A nanobody against a helical face of the endoribonuclease YoeB

An aspartate projects from a helix of YoeB, an endoribonuclease from Lactobacillales, with hydrophobic side chains on one side of it and further acidic residues on the other. It marks the site approached here by a nanobody of 123 residues. The structures and outcomes described below come from computed predictions, not from measurements.

The target sequence is: MSDEWVVRVHKEVKKKHIPLLEKVNLLTDYDEVIEILKRNPFTRVRNFEKLNPKHKEIFSMRINSKHRVVYTVDKKSKIVKVWAAWSHYENNVPR

The starting nanobody is: EVQLVESGGGLVKPGGSLRLSCAASGRTISTLTMAWFRQAPGKEREFVSAIRISGRIYYADSVKGRFTISRDNAKNSLYLQMNSLRAEDTAVYYCAAGRIVYDADDPDEYDYWGQGTLVTVSS

The two are predicted to dock like this:
């Protein structure tokens, strides 16, 4: 706990994306991504990617072949912000 | 729906040991983060230990080195081995489970709770 990253989740992920993931039985995969983010958000697993535009420091990890967790990282505060977790609802991601 | 039933509580002398069990039904615990919380009279509920779906384990500092959390997916059960018990460990112990848990020590993140089992550590 003391050496972990803090994961904060955008309200739209909680309200819209999580219920959708639950309906398709992907909550376990989502929780595994969250655990990875808490340990090290730069781990090269689950098709880790740095997204375009590269200067925005936006990253993703796959939940499955269709859906991904899209997040940003603040290294100074050790905070990860999750912006999206459902492929059709990535509009809240910073651009 | 998930039901959790704790057992194994009782009266034990300081320095003694006790093993708590939590039987889960309705869903396999392999898809849940499982935890123990405790509440002493007049105090707020306190985090004790958690085991994530991956098997990563967390302990409160007050119990680290004395308590061991474990699970048996085949029996769909969670356990807490409590050694070197102290008077301050006296509490009702609760089993909890969460589908998505961001902070393992935050009780608001757990969806399912047992009724509790009383542990009394007394001379």
């Amino acid at each position: 706990m003391s050496d972990e990253w803090v994961v904060r989740v955008h309200k739209e992920v909680k309200k819209k994306h999580i219920p959708l993931l639950e309906k398709v039985n992907l909550l376990t995969d989502y929780d595994e991504v969250i655990e990875i983010l808490k340990r090290n958000p730069f781990t090269r697993v689950r098709n880790f990617e740095k997204l375009n535009p590269k200067h925005k420091e936006i990253f993703s990890m796959r939940i499955n072949s269709k859906h991904r967790v899209v997040y940003t990282v603040d290294k100074k505060s050790k905070i990860v912000k999750v912006w999206a977790a459902w492929s059709h609802y990535e509009n809240n991601v910073p651009r | 729906e998930v039901q959790l039933v704790e057992s194994g509580g009782g009266l034990v002398k300081p320095g003694g040991s006790l093993r708590l069990s939590c039987a889960a039904s309705g869903r396999t615990i392999s898809t849940l983060t499982m935890a123990w919380f405790r509440q002493a009279p007049g105090k707020e509920r306190e985090f004790v230990s958690a085991i994530r779906i991956s098997g990563r384990i967390y302990y409160a500092d007050s119990v680290k080195g004395r308590f061991t959390i474990s699970r048996d997916n085949a029996k769909n059960s969670l356990y807490l081995q409590m050694n070197s018990l102290r008077a301050e460990d006296t509490a009702v112990y609760y089993c909890a489970a969460g589908r998505i848990v961001y902070d393992a020590d935050d009780p608001d993140e757990y969806d399912y709770w047992g009724q509790g089992t009383l542990v009394t550590v007394s001379s």

Residues are numbered sequentially along each chain, not by an antibody scheme, which makes this aspartate D31. In the starting model, the nanobody's CDR2 meets the acidic side of the site. Its R52 forms salt bridges with target D31 and E35, while its I53, S54, R56 and Y58 cover the nearby surface. CDR3 lays I100 and Y102 against the hydrophobic side, around target Y30, and pairs R99 with target E22. Each mutant is built from and compared with the best design so far, called the reference.

As far as predicted binding goes, D105M is strongly detrimental. In the reference, D105 of CDR3 rests against target M1, whereas the mutant cannot be placed on the target with confidence. Methionine might seem a natural neighbour for another methionine, so this contact does not explain the loss. The aspartate may instead help to shape its own loop.

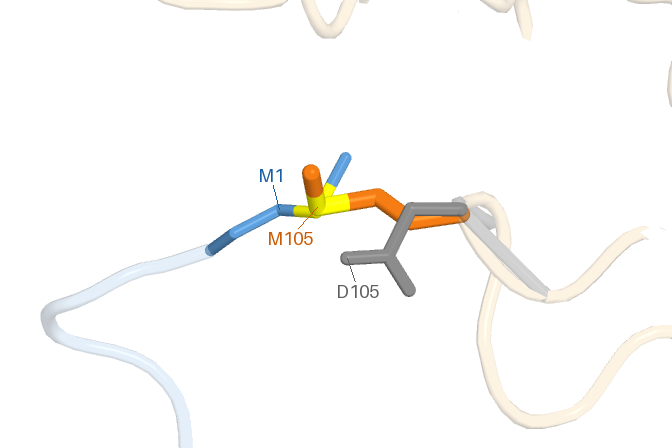
D105M is laid onto the reference pose beside target M1, with the old side chain gray, the new one orange and the target residue blue. Throughout, dashed lines are the polar contacts of just the one model drawn; the text counts only contacts that most of the models share.

For T31N, Y58Q and I100L together, the computed result is much weaker binding. Beforehand, binder T31 only grazes target T28, binder Y58 lies against target M1 and E4 and hydrogen bonds to the latter, and binder I100 sits among target I18, L27 and Y30. The mutant has no reliable pose. Losing an aromatic ring and reshaping a hydrophobic contact could both be costly, but their effects cannot be separated.

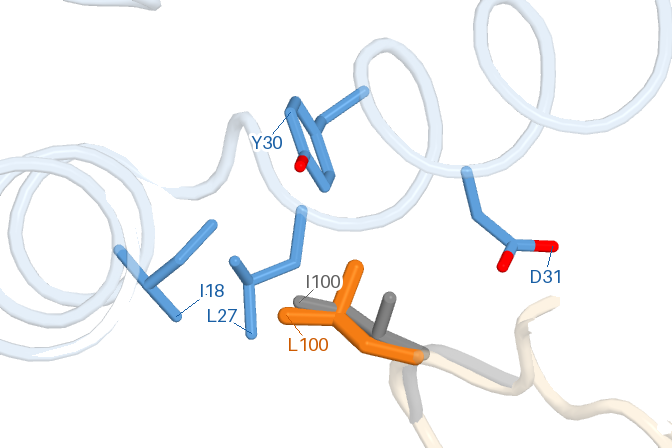
I100L is laid onto the reference pose with target I18, L27, Y30 and D31.

For the mutant carrying I100L, A104V and P107E, predicted affinity falls sharply relative to the reference. Of these CDR3 residues only I100 is substantially engaged, since A104 brushes target M1 and P107 makes no lasting contact. Again no bound arrangement is convincing. The recurrence of I100L casts suspicion on leucine, although removing a proline could also loosen the loop.

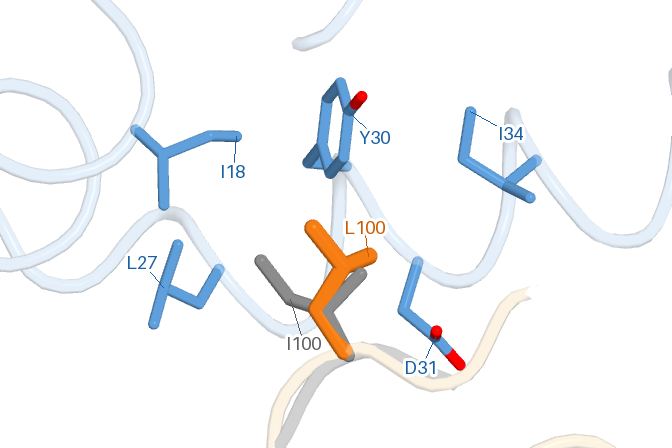
I100L is superimposed on the reference pose among target I18, L27, Y30, D31 and I34.

The prediction for R52S is a gain in binding. The arginine's salt bridges to target D31 and E35 give way to a serine hydrogen bond to D31. Binder S54 shifts its hydrogen bonding from target E35 to D31, with both side-chain and backbone bonds, and binder R27 gains a salt bridge to target E22. Hydrogen bonds from binder Y58 to target E4 and from binder V101 to target D31 are lost. The smaller residue plausibly lets CDR2 settle around the aspartate, a fit worth more than the charge pairing it replaces. This mutant becomes the reference.

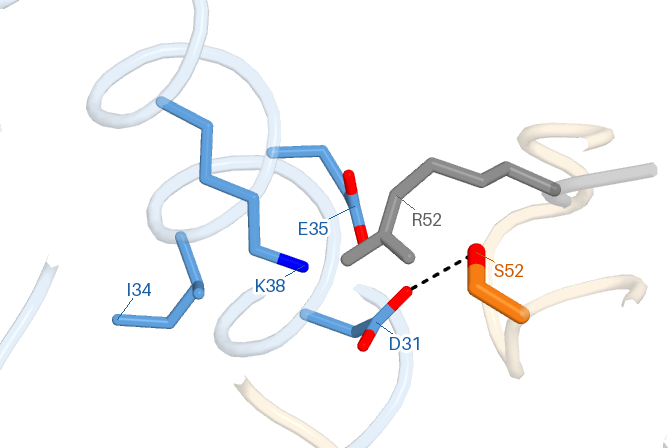
R52S is shown with target D31, I34, E35 and K38.

In terms of modelled binding, R27K with Y102R is highly detrimental. Binder R27 pairs with target E22 in the reference, while binder Y102 lies against target V9, Y30 and I34, hydrogen bonds to Y30 and makes a backbone hydrogen bond with target K38. The mutant's placement is uncertain. Because lysine preserves the charge at position 27, the likelier cause is the charged arginine in a largely hydrophobic site.

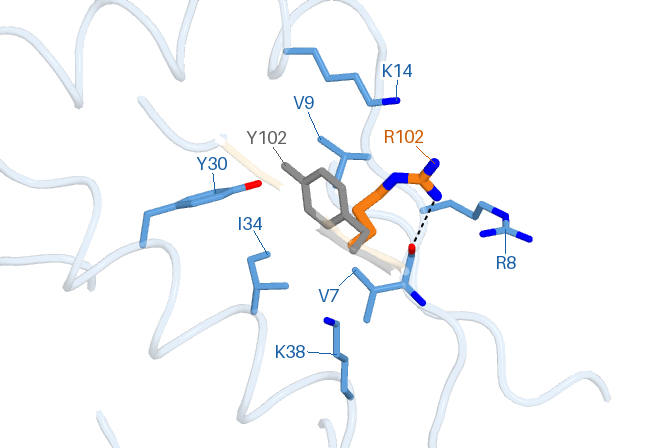
Y102R is shown with target V7, R8, V9, K14, Y30, I34 and K38.

The computation for R99Y with Y102V gives far weaker binding. Tyrosine cannot reproduce the salt bridge from binder R99 to target E22, and valine has neither the reach nor the hydroxyl that binder Y102 brings to target Y30. No dependable complex emerges. Hydrophobicity alone may be insufficient at position 102, though the lost charge pair confounds that reading.

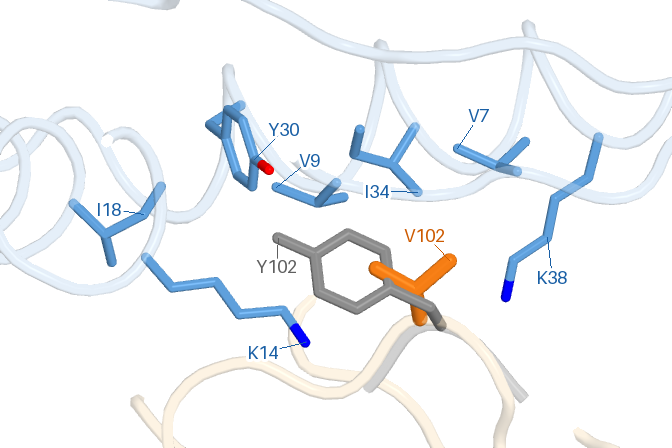
Y102V is shown with target V7, V9, K14, I18, Y30, I34 and K38.

With I100W and D105W, expected affinity drops steeply. Binder I100 contacts target I18, L27, Y30 and D31 in the reference, but tryptophan retains only I18, while W105 still lies against target M1. Binder T31 gains contact with target L27, yet binder I53, Y58 and V101 lose interactions with target T28, E35 and K38, respectively. The pattern suggests that the indole at position 100 is too large for its site and disturbs the surrounding interface, although W105 may contribute.

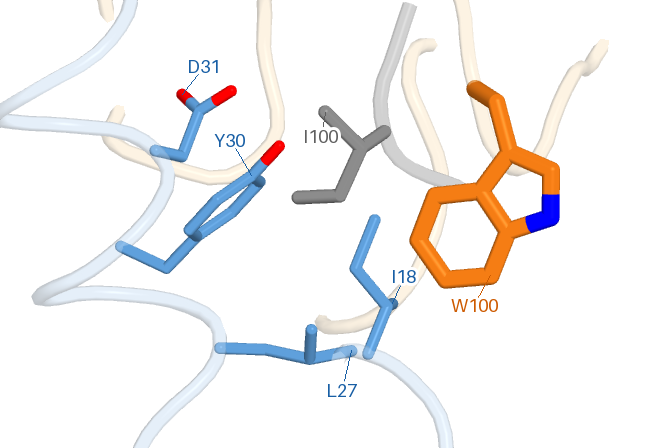
I100W is shown with target I18, L27, Y30 and D31.

The binding prediction for T28P, in the nanobody's CDR1, is essentially no change. Neither threonine nor proline makes steady contact with the target, which may explain the tolerance. A salt bridge appears between binder D103 and target R8 without evident benefit, and the proline is not carried forward.

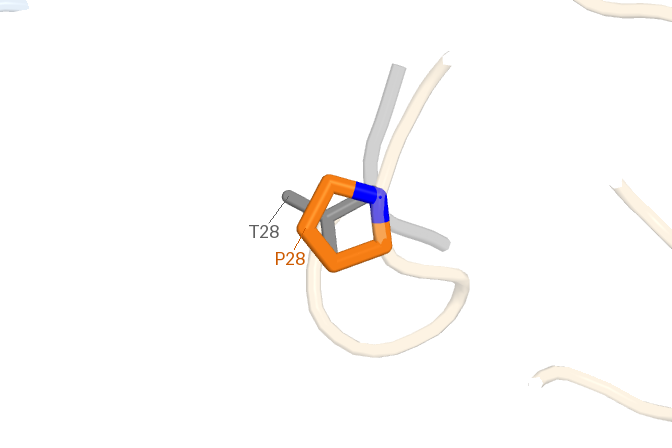
T28P is shown on the binder, with no target residue near enough to draw.

For S54G, computed binding is much weaker. Binder S54 hydrogen bonds to target D31 and rests against both D31 and E32, whereas glycine keeps only the backbone bond to D31. Because this change is made alone, the loss can be assigned to position 54. The missing side-chain contacts are the probable cause, perhaps compounded by the flexibility of glycine.

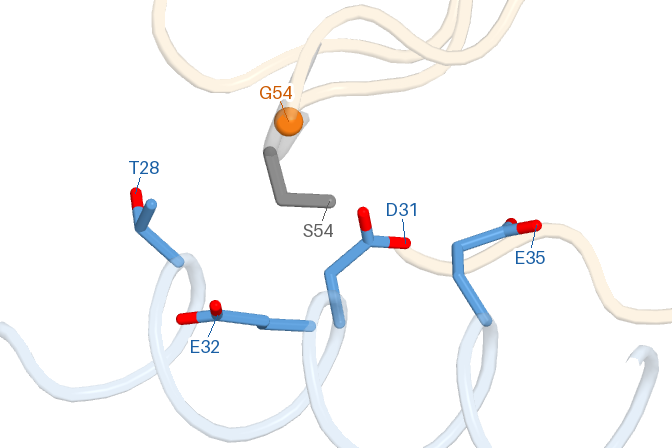
S54G is shown with target T28, D31, E32 and E35.

For the combination of I53T, R56H and Y102K, predicted affinity falls far below that of the reference. Binder I53 ordinarily lies against target T28 and D31, and binder R56 forms a salt bridge with target E35. The changes reduce hydrophobic surface at the former, largely remove the charge of the latter, and put a flexible cation in place of the ring at position 102. Any of these might explain why the mutant finds no trustworthy pose.

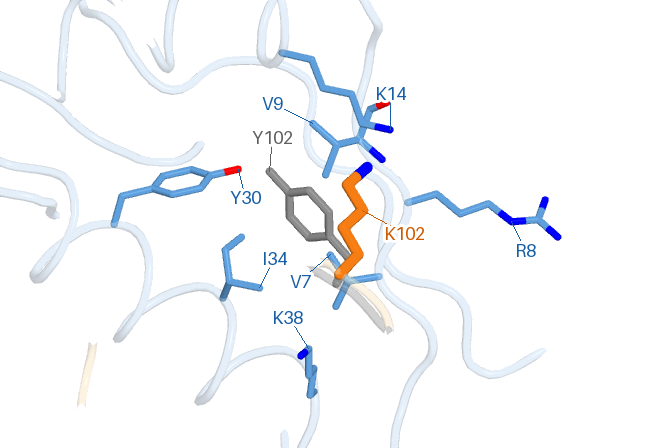
Y102K is laid onto the reference pose with target V7, R8, V9, K14, Y30, I34 and K38.

The modelled verdict on I53L, D103R and A104V is a gain in binding. Leucine keeps the contacts with target T28 and D31, including the backbone hydrogen bond, and also reaches target L27. Binder R99 now packs against its salt-bridge partner, target E22. Positions 103 and 104 have no steady target contact in either the reference or the mutant. The wider reach of leucine is the most visible explanation, but exchanging an acid for a base near an acidic surface may also help. All three changes pass into the new reference.

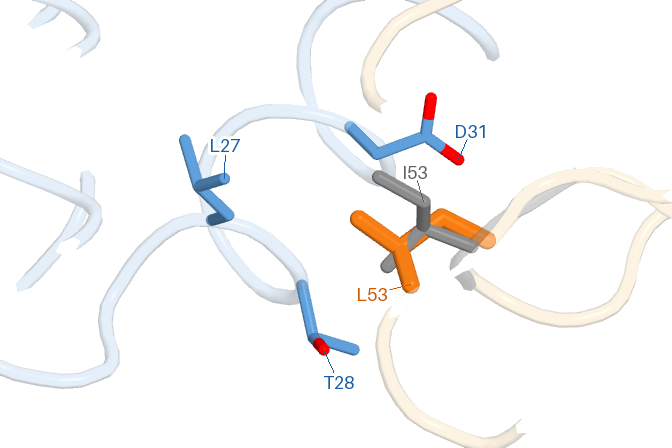
I53L is shown with target L27, T28 and D31.

As far as computed binding goes, the set S54A, I100L and R103N is detrimental. Alanine preserves the packing against target D31 and E32 and the backbone bond, but loses the side-chain hydrogen bond to D31. Binder L100 retains target Y30 and D31 while exchanging L27 for I18, and binder position 103 remains without steady contact. The missing hydroxyl is consistent with the glycine result, though it is not isolated here. Leucine at position 100 can evidently be accommodated in a bound model, at least in this background.

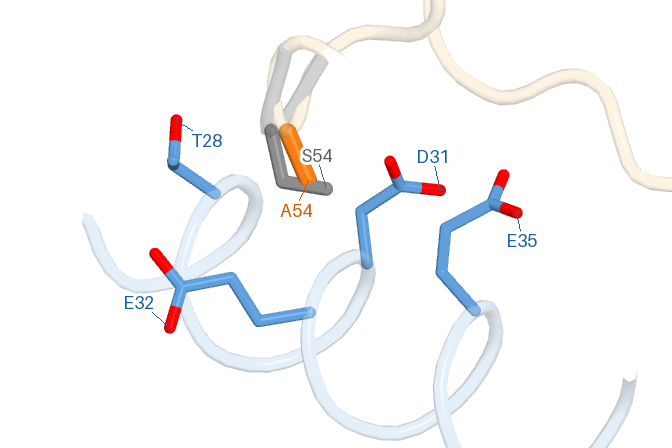
S54A is shown with target T28, D31, E32 and E35.

Much weaker binding is computed for Y102V with R103Y. Binder R103 has no stable contact to lose, whereas Y102 spans target V9, Y30 and I34. The mutant cannot be positioned reliably, suggesting that a tyrosine one residue along does not substitute for the original.

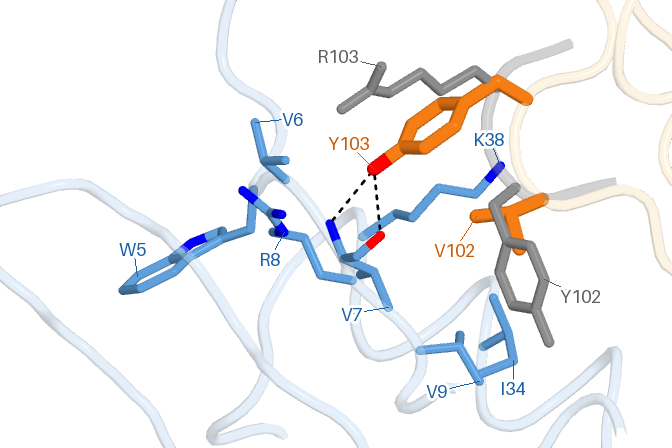
Y102V and R103Y are shown with target W5, V6, V7, R8, V9, I34 and K38.

For the mutant with V101P and R103Y, expected affinity falls greatly. Binder V101 only skims target E35 and K38, and binder R103 is not steadily engaged, so direct contacts do little to explain the absence of a credible pose. Proline restricts the backbone and removes an amide hydrogen, and it may distort the loop between I100 and Y102. An effect of R103Y, shared with the preceding mutant, cannot be excluded.

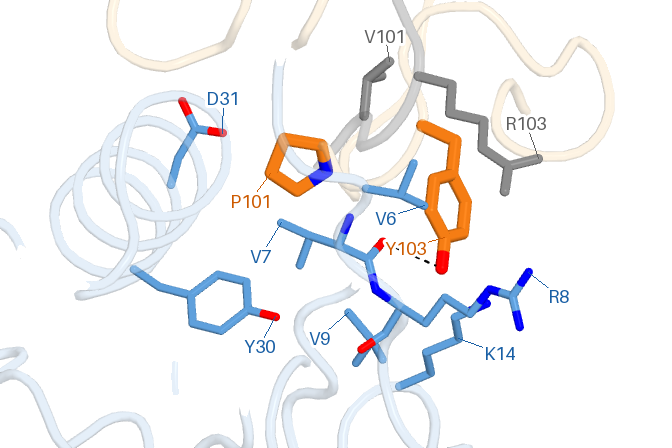
R103Y and V101P are shown with target V6, V7, R8, V9, K14, Y30 and D31.

The prediction for S54H, R56F and Y102A is a large loss of binding. These changes remove the serine that bonds to target D31, the arginine that bridges to target E4 and E35, and the ring that lies against target Y30. With the polar and hydrophobic parts of the interface altered together, the lack of a well-defined complex cannot be traced to a single position.

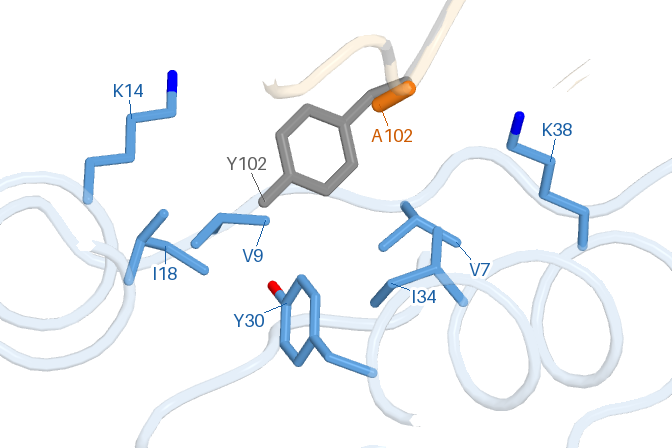
Y102A is laid onto the reference pose with target V7, V9, K14, I18, Y30, I34 and K38.

Where predicted binding is concerned, S52V, S54T and Y102R are severely detrimental. Both binder serines hydrogen bond to target D31 in the reference. Valine has no hydroxyl, and threonine adds a methyl group that may crowd the site. The mutant has no secure placement, as in the earlier combination containing Y102R, so it says little about either serine individually.

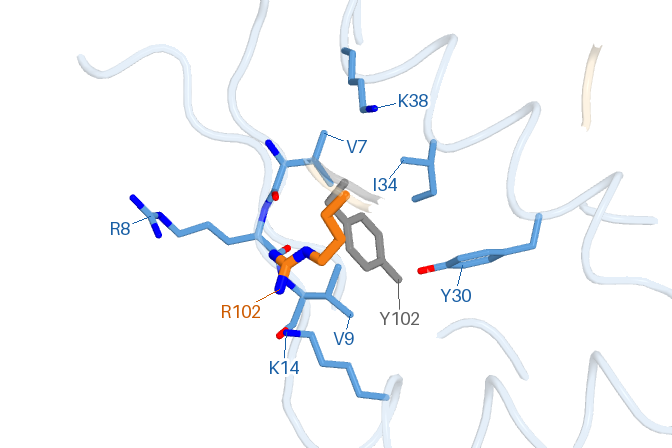
Y102R is superimposed on the reference pose with target V7, R8, V9, K14, Y30, I34 and K38.

For T33S with G98A, the computed result is tighter binding. In CDR1, T33 has no steady target contact and its serine replacement only just reaches target D31. In CDR3, neither G98 nor A98 is steadily engaged. The contacts therefore do not account for the gain. Alanine may stiffen the base of CDR3, or serine may ease the packing between loops, but neither is tested alone. Both changes are retained.

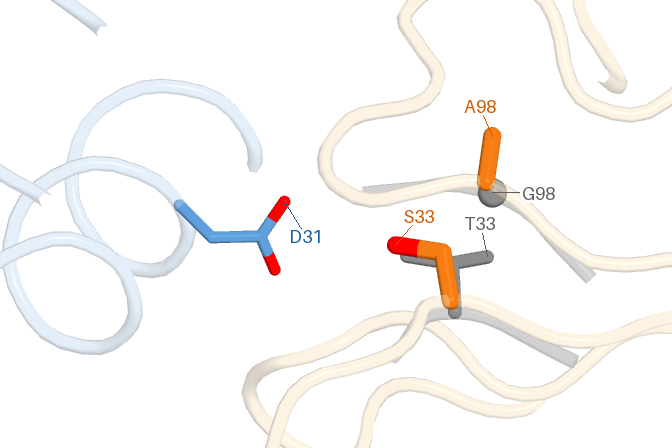
T33S and G98A are shown with target D31.

This last mutant is the best design overall, carrying T33S, R52S, I53L, G98A, D103R and A104V. Its interface is modelled with confidence, and it is predicted to bind far better than the starting nanobody.

Its sequence is: EVQLVESGGGLVKPGGSLRLSCAASGRTISTLSMAWFRQAPGKEREFVSAISLSGRIYYADSVKGRFTISRDNAKNSLYLQMNSLRAEDTAVYYCAAARIVYRVDDPDEYDYWGQGTLVTVSS

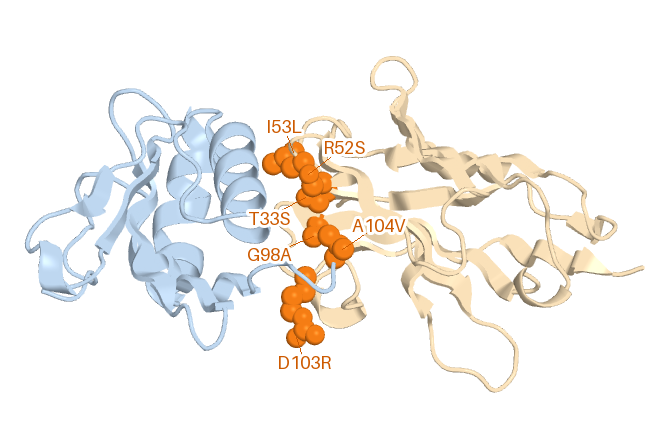
The whole final complex is shown with the target pale blue, the binder pale orange and the side chains that differ from the start as orange spheres.

The predictions favor a binder that surrounds target D31 with small hydrogen-bonding residues. The evidence is cleanest at binder positions 52 and 54, where single changes place serine above arginine and glycine, respectively. Between them, leucine at position 53 covers target L27 and T28, although its benefit is seen only in combination. Around the edge, the favored design pairs binder R27 and R99 with target E22 and binder R56 with target E4 and E35, while binder Y58 hydrogen bonds to target E35 and K38.

On the hydrophobic side, the predictions favor a medium-sized aliphatic residue at binder position 100, preferably isoleucine, against target L27 and Y30, and tyrosine at position 102 against target V9, Y30 and I34. Every mutant lacking that tyrosine is predicted to bind far more weakly, though each carries other changes too. The results argue against charged or small residues at binder position 102, great bulk at 100, loss of the hydroxyl at 54, methionine at 105 and, tentatively, proline at 101. The predicted preference of this surface is for a close polar fit around its aspartate, beside a CDR3 whose hydrophobic contacts and shape are preserved.